Alkylmercury Lyase and a Nanobody: Working Through Changes at the Interface

The target is alkylmercury lyase from Frankiaceae, and the sequence shown may be only one domain of it. Enzymes of this name break carbon–mercury bonds.

Target sequence: MRLTILHVPGCPHVTTLQERLGRLVGAGDVVTVRVVDSEDLAAEVGMSGSPTLLVDGVDPFAGPGRSASLSCRLYRDETGRLVGIPSPAQLRAALDLPAGPQRPPAVGDQDPA

The binder is a nanobody, a single antibody domain that usually meets its target through three loops, CDR1 to CDR3. Its residues are numbered straight along the chain shown, not by an antibody scheme.

Starting nanobody: QVQLQESGGGLEQPGGSLRLSCATSGVTDYIRNIGWYRQAPGKQRELVATFLLGGARLYADFVEGRFTISRDNAKNTVYLQMNGLRPEDTAVYYCHAKIVYVSLGRTYDYWGQGTQVTVSS

The two are predicted to dock like this:
Amino acid sequence: MRLTILHVPGCPHVTTLQERLGRLVGAGDVVTVRVVDSEDLAAEVGMSGSPTLLVDGVDPFAGPGRSASLSCRLYRDETGRLVGIPSPAQLRAALDLPAGPQRPPAVGDQDPA
Amino acid sequence: QVQLQESGGGLEQPGGSLRLSCATSGVTDYIRNIGWYRQAPGKQRELVATFLLGGARLYADFVEGRFTISRDNAKNTVYLQMNGLRPEDTAVYYCHAKIVYVSLGRTYDYWGQGTQVTVSS
Repeated sequence: MRLTILHVPGCPHVTTLQERLGRLVGAGDVVTVRVVDSEDLAAEVGMSGSPTLLVDGVDPFAGPGRSASLSCRLYRDETGRLVGIPSPAQLRAALDLPAGPQRPPAVGDQDPA
Repeated sequence: QVQLQESGGGLEQPGGSLRLSCATSGVTDYIRNIGWYRQAPGKQRELVATFLLGGARLYADFVEGRFTISRDNAKNTVYLQMNGLRPEDTAVYYCHAKIVYVSLGRTYDYWGQGTQVTVSS
């Protein structure tokens, strides 16, 4: 898969999103991180609030009426709460991954060559 | 004591290539991230490329496919292959590792001393 993280400068959620994705994606996957600092660029690249995740160029959390924005993006989690980043379960679903145990990573055990 | 030692920097012409190496030692727990940052004069240090926990490669947008991060776990070494070099790539390149110590419940960032890459016009 090719993933793109779109975010405004100083977005506090980018590190957590990267860490969640790192637990879900593997050596066959590439992530690109892009800073978006204008409304024109947000419209051009499809950032609908910060952060936006694109999976193979498609926003898996897009909904009707959503438009390009530099604002903070809100996601609705499994309990109905508004949060700044999709939950691990929501990311699994967006990446079309099976539900499974998340084991703790170990040095060299989890990092492919 | 974690040590990161960069090598492979130097002077290159626009369009040229360099391969940076980062030898790691002293890692007794797991690496969450390992990769490369750079800092040009008068600028903030910025991410270039890193491995995520699951082995996915993450790149900054400005890389534009010109750089490739790779690793050789048998040699405890991470590489940055830099092709299509531009004057804008002139910076000190730092190896970076984020290491998690599970027994302490703590995460630490480690940095190498840096290697200079200079791309002349």

Structures and outcomes alike are computed here, not measured, so whether any of these designs really binds is unknown.

In the starting model, CDR2 lies along the target strand that runs from D29 to R34. The backbone of binder residues R57 and Y59 hydrogen-bonds with that strand, while the L58 side chain rests on target residues Q18, V31 and V33. Nearby, L52 and G54 meet G22 on a target helix. D61, in the framework, forms a salt bridge with target R34. From CDR1, R32 reaches E19 on the helix, and Y30 touches P105, A106 and V107, late in the target's chain.

Each problem below makes one change to the current lead, the best design so far. Try to predict the result before reading the solution.

1. Problem: In CDR1, change R to K at position 32. Does swapping one positive side chain for another matter? Solution: Computed binding stays about level, and the current lead keeps R32. Both side chains pack against target E19 and form a salt bridge with it, and both sit close to the like-charged R23. The likely reason for the tie is that the charge is unchanged.

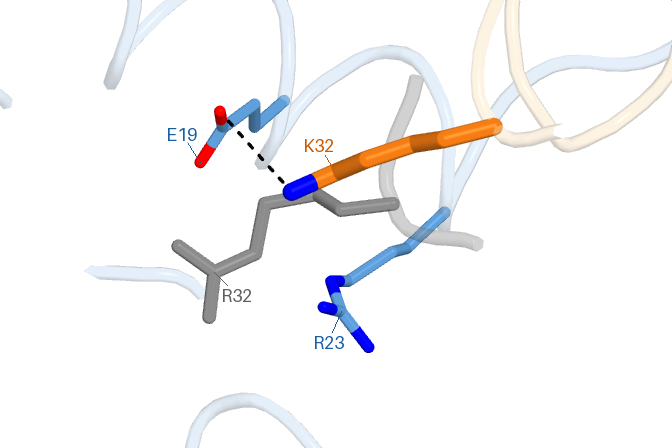
R to K at position 32, with the old side chain in gray, the new one in orange and target residues E19 and R23 in blue. These views use one predicted model apiece and draw its polar contacts as dashes; some don't hold up in repeat predictions, and the text doesn't count them.

2. Problem: In the middle of CDR2, change L to Y at position 58. Can an aromatic ring with a hydroxyl replace leucine? Solution: This variant is a far poorer predicted binder, so L58 stays. Leucine packs on target Q18, V31 and V33; with tyrosine, the model finds no dependable placement, and no new contacts can be read. Tyrosine's larger size may be the trouble.

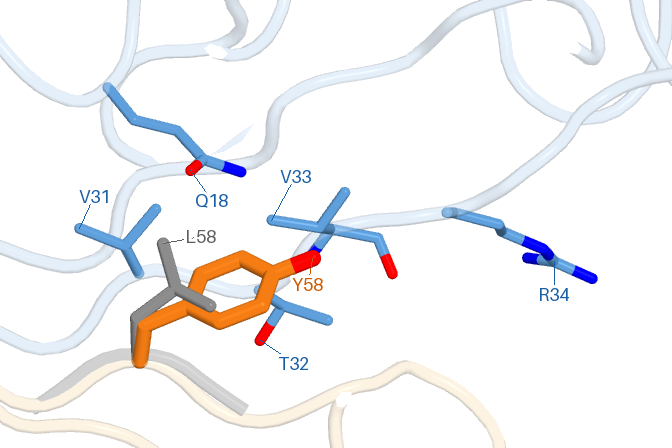
L to Y at position 58, laid onto the earlier design's pose, with target residues Q18, V31, T32, V33 and R34.

3. Problem: Also in CDR2, change G to R at position 55. What does a long, charged side chain do in place of none? Solution: The change is predicted to weaken binding greatly, and the current lead keeps G55. Glycine makes only slight contact with G26 and A27 in a target loop. The arginine variant has no trustworthy modelled pose, perhaps because so much bulk is added close to the target.

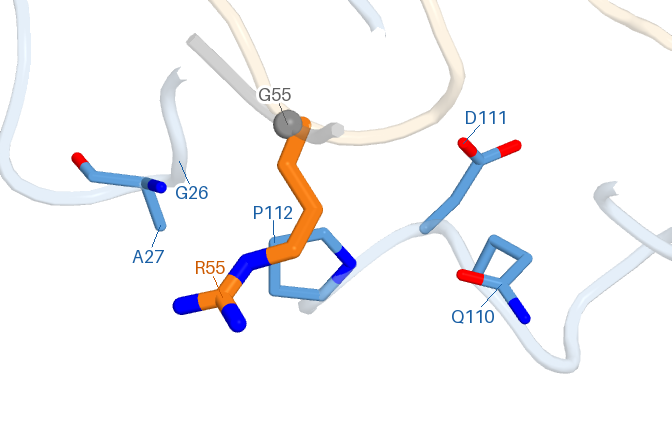
G to R at position 55, laid onto the earlier design's pose, with target residues G26, A27, Q110, D111 and P112.

4. Problem: At the start of the CDR2 contact region, change L to H at position 52. Will a more polar ring serve as well as a greasy side chain? Solution: Computed binding goes down sharply, and L52 remains. Leucine packs on G22 of the target helix, whereas the histidine variant cannot be placed with confidence. Losing a purely hydrophobic side chain here is a plausible cause.

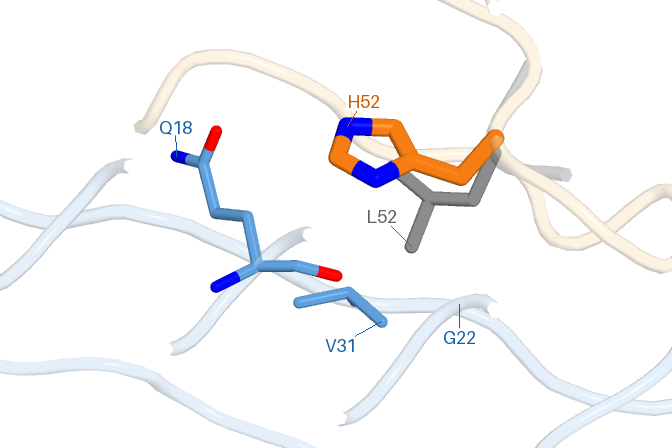
L to H at position 52, laid onto the earlier design's pose, with target residues Q18, G22 and V31.

5. Problem: In CDR1, change Y to I at position 30. What follows when an aromatic residue gives way to a smaller aliphatic one? Solution: Computed binding goes up, and the current lead now carries I30. Tyrosine packs on target P105, A106 and V107; isoleucine holds no lasting contact with the target, and the whole pose shifts. The listed contacts do not explain the gain.

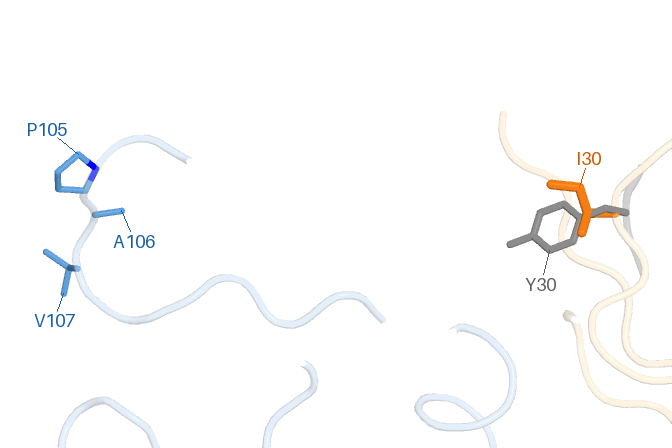
Y to I at position 30, with target residues P105, A106 and V107.

6. Problem: In CDR2, change R to N at position 57. Is a shorter, uncharged side chain acceptable? Solution: It makes a much poorer predicted binder, and R57 stays in the current lead. In the lead, the backbone of R57 hydrogen-bonds with target D29 and V31, and no reliable pose emerges for asparagine. Since those bonds do not come from the arginine side chain, the contacts leave the size of the drop unexplained.

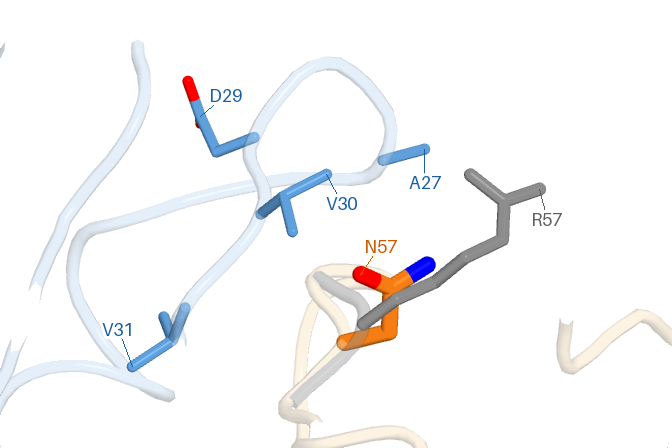
R to N at position 57, laid onto the earlier design's pose, with target residues A27, D29, V30 and V31.

7. Problem: Return to CDR1 and change R to N at position 32, removing the positive charge. Does the interface miss it? Solution: The variant is predicted to strengthen binding, so N32 joins I30 in the current lead. Arginine's salt bridge with target E19 goes, and asparagine makes only light contact with E19 and R23. K98, in the binder's CDR3, now forms a salt bridge with E19 instead. Relief from the like charge near R23 may contribute, which would also fit the tie between arginine and lysine.

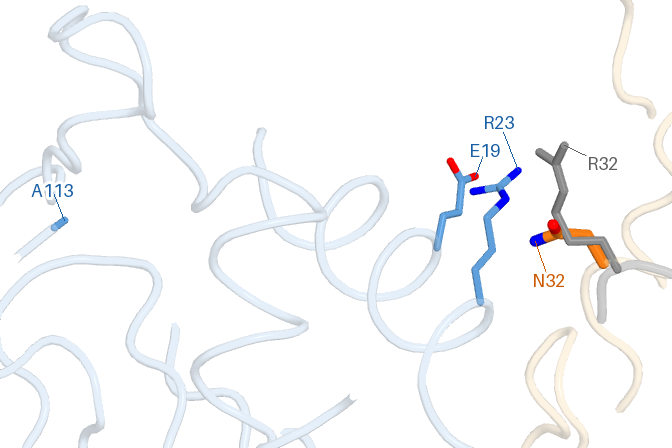
R to N at position 32, with target residues E19, R23 and A113.

8. Problem: In CDR2, change L to F at position 58. This ring has no hydroxyl, so is it tolerated? Solution: No; computed binding falls a long way, and leucine is kept. Its packing on target Q18, V31 and V33 has no readable replacement, because the phenylalanine variant lacks a dependable pose. Phenylalanine is hydrophobic too, so its greater size is the likelier problem.

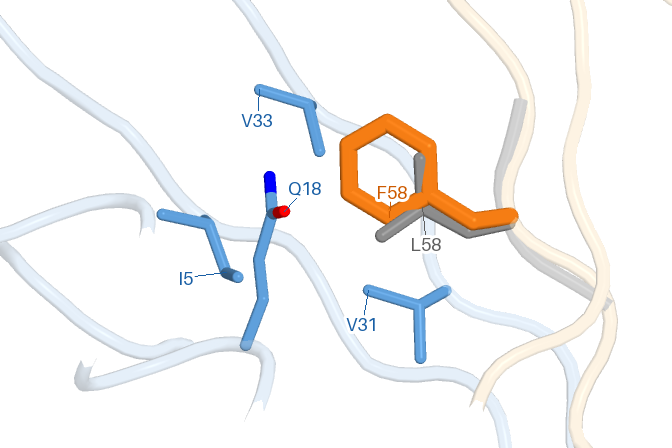
L to F at position 58, laid onto the earlier design's pose, with target residues I5, Q18, V31 and V33.

9. Problem: In CDR1, change N to H at position 32. Can a larger polar side chain improve on asparagine? Solution: The two are about equal as predicted binders, and the current lead keeps N32. Histidine packs on target E19, where asparagine only grazes E19 and R23. Elsewhere, the side chain of binder R57 gains a hydrogen bond to the backbone of target A27. These extra contacts bring no computed benefit, and nothing in them explains why.

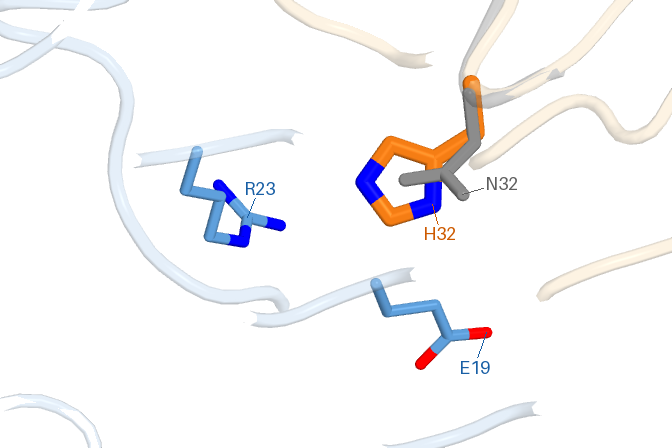
N to H at position 32, with the old binder laid onto the new pose and target residues E19 and R23.

10. Problem: In CDR2, change G to D at position 54. Does a small acidic side chain fit where there was none? Solution: Binding is predicted to weaken severely, so G54 stays. Glycine's backbone hydrogen-bonds with the backbone of target G22, but the aspartate variant yields no pose worth trusting. The added bulk or negative charge may disturb this close approach.

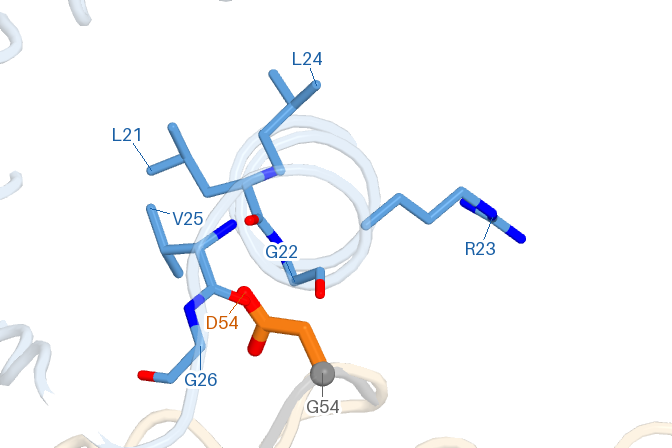
G to D at position 54, laid onto the earlier design's pose, with target residues L21, G22, R23, L24, V25 and G26.

11. Problem: In CDR1, change N to F at position 33. What can a large aromatic side chain do here? Solution: It gives a better predicted binder, and the current lead now carries I30, N32 and F33. Asparagine has no lasting target contact, whereas phenylalanine packs on T15, Q18 and E19 along the target helix. The salt bridge between binder K98 and target E19 is lost. The new packing by a large hydrophobic ring probably outweighs that loss.

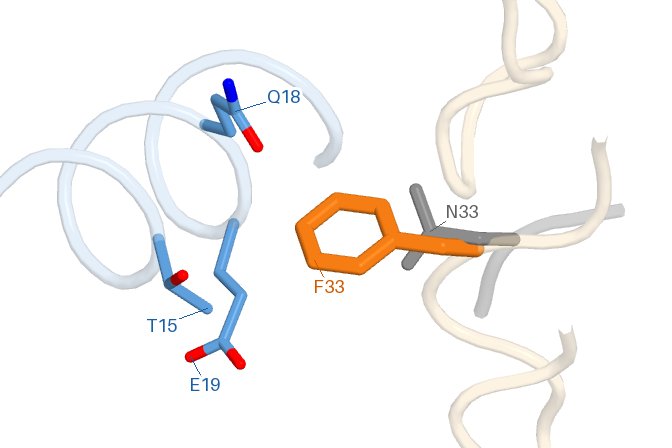
N to F at position 33, with target residues T15, Q18 and E19.

12. Problem: CDR1 has altered since tyrosine was first tried in CDR2. Change L to Y at position 58 in this new setting; is the result different? Solution: Computed binding again drops by a large margin, and L58 stays. Leucine still packs on target Q18, V31 and V33, and the tyrosine variant still has no dependable placement. The changes in CDR1 do not make room for it, which again suggests a limit on size.

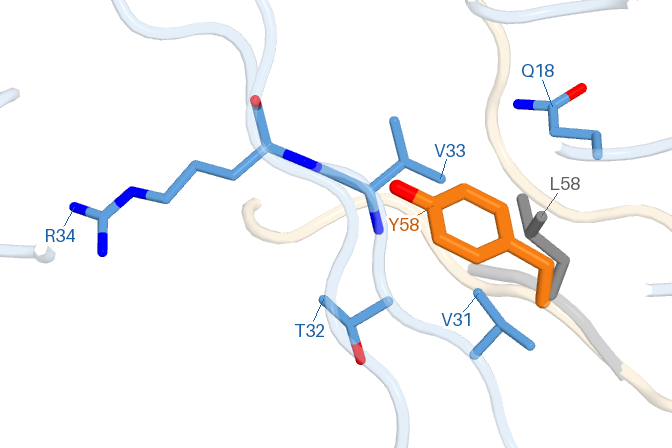
L to Y at position 58 in the later lead, laid onto that design's pose, with target residues Q18, V31, T32, V33 and R34.

13. Problem: At the same CDR2 position, change L to R at position 58. Might a flexible, positive side chain succeed where a ring does not? Solution: It is a far poorer predicted binder, and the current lead is unchanged. The leucine contacts with target Q18, V31 and V33 give way to a pose too uncertain to interpret. Arginine is both longer than leucine and charged, and either could count against it beside two valines.

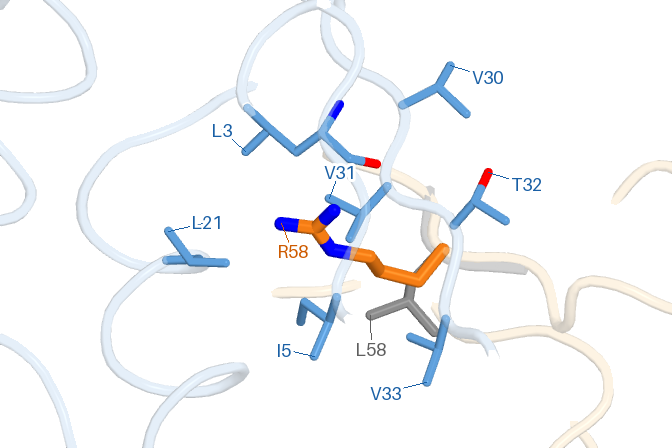
L to R at position 58, laid onto the earlier design's pose, with target residues L3, I5, L21, V30, V31, T32 and V33.

14. Problem: In CDR1, change F to V at position 33. Is being hydrophobic enough, or does size matter? Solution: The change is predicted to weaken binding, so F33 remains. Phenylalanine packs on target T15, Q18 and E19, while valine keeps no steady contact with the target. Valine is probably too small to replace the ring.

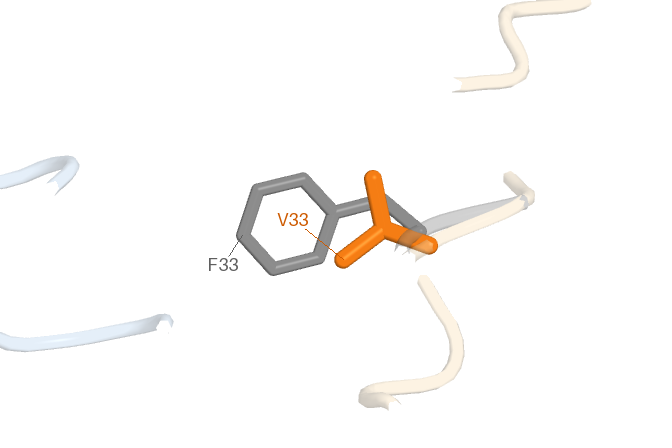
F to V at position 33, with the old binder laid onto the new pose and no target residue close enough to be drawn.

15. Problem: In CDR2, change Y to W at position 59. Does a still larger aromatic side chain help? Solution: Computed binding goes down, and Y59 stays. The backbone hydrogen bonds with target V31 and V33 survive, but tyrosine's packing on V30 does not. Nearby, A56 no longer packs on target D29, and the backbone of R57 loses its hydrogen bond with D29. Tryptophan's extra bulk may be what unsettles this stretch.

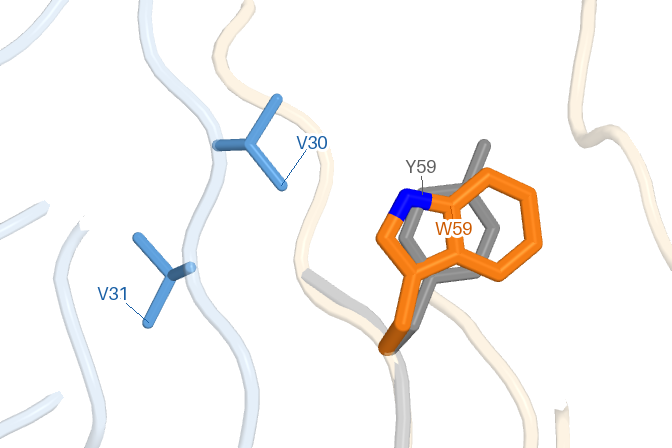
Y to W at position 59, with target residues V30 and V31.

16. Problem: In CDR2, change L to K at position 58. How does a slimmer positive side chain fare? Solution: Binding is predicted to weaken greatly, and the current lead keeps L58. Leucine's packing on target Q18, V31 and V33 is replaced by no confidently modelled arrangement. Lysine, like arginine, brings extra length and a charge to a spot lined partly by valines, which probably suits it poorly.

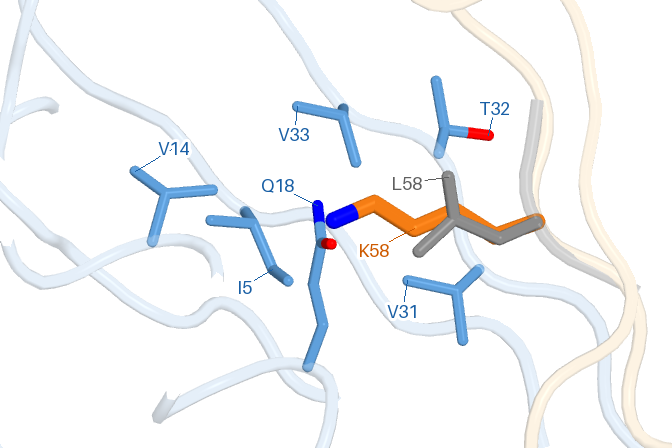
L to K at position 58, laid onto the earlier design's pose, with target residues I5, V14, Q18, V31, T32 and V33.

The last current lead is therefore the best design overall. It differs from the start by Y to I at position 30, R to N at position 32 and N to F at position 33, and it is a far better predicted binder than the starting nanobody.

Final nanobody: QVQLQESGGGLEQPGGSLRLSCATSGVTDIINFIGWYRQAPGKQRELVATFLLGGARLYADFVEGRFTISRDNAKNTVYLQMNGLRPEDTAVYYCHAKIVYVSLGRTYDYWGQGTQVTVSS

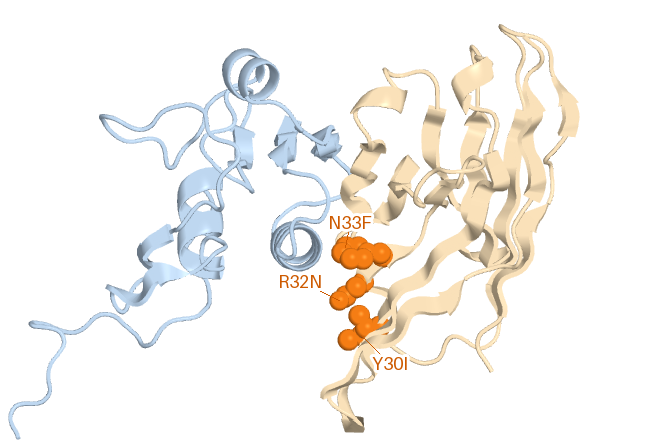
The whole final complex, with the target in pale blue, the binder in pale orange and the side chains that differ from the start as orange spheres.

What this target wants from a binder

The predictions favor a CDR2 that lies along the target strand from D29 to V33 and is altered little. Position 58 calls for leucine: tyrosine, phenylalanine, arginine and lysine, all larger, each do far worse against Q18, V31 and V33. Position 52 favors leucine over histidine beside G22. Positions 54 and 55 favor glycine, so avoid the side chains tried there, aspartate and arginine. Keep tyrosine at 59 rather than tryptophan, and arginine at 57 rather than asparagine, though the reason at 57 is unclear.

CDR1 is where changes help. Position 33 favors a large aromatic side chain that packs on T15, Q18 and E19; valine falls short. At position 32, near E19 and R23, asparagine is predicted to beat arginine, and histidine matches it, so a positive charge seems unnecessary. Isoleucine is favored over tyrosine at 30, for reasons the contacts do not show.

D61, with its salt bridge to target R34, and A56, packed on V25 and D29, also belong to the final interface. Neither is varied here, so their importance remains untested.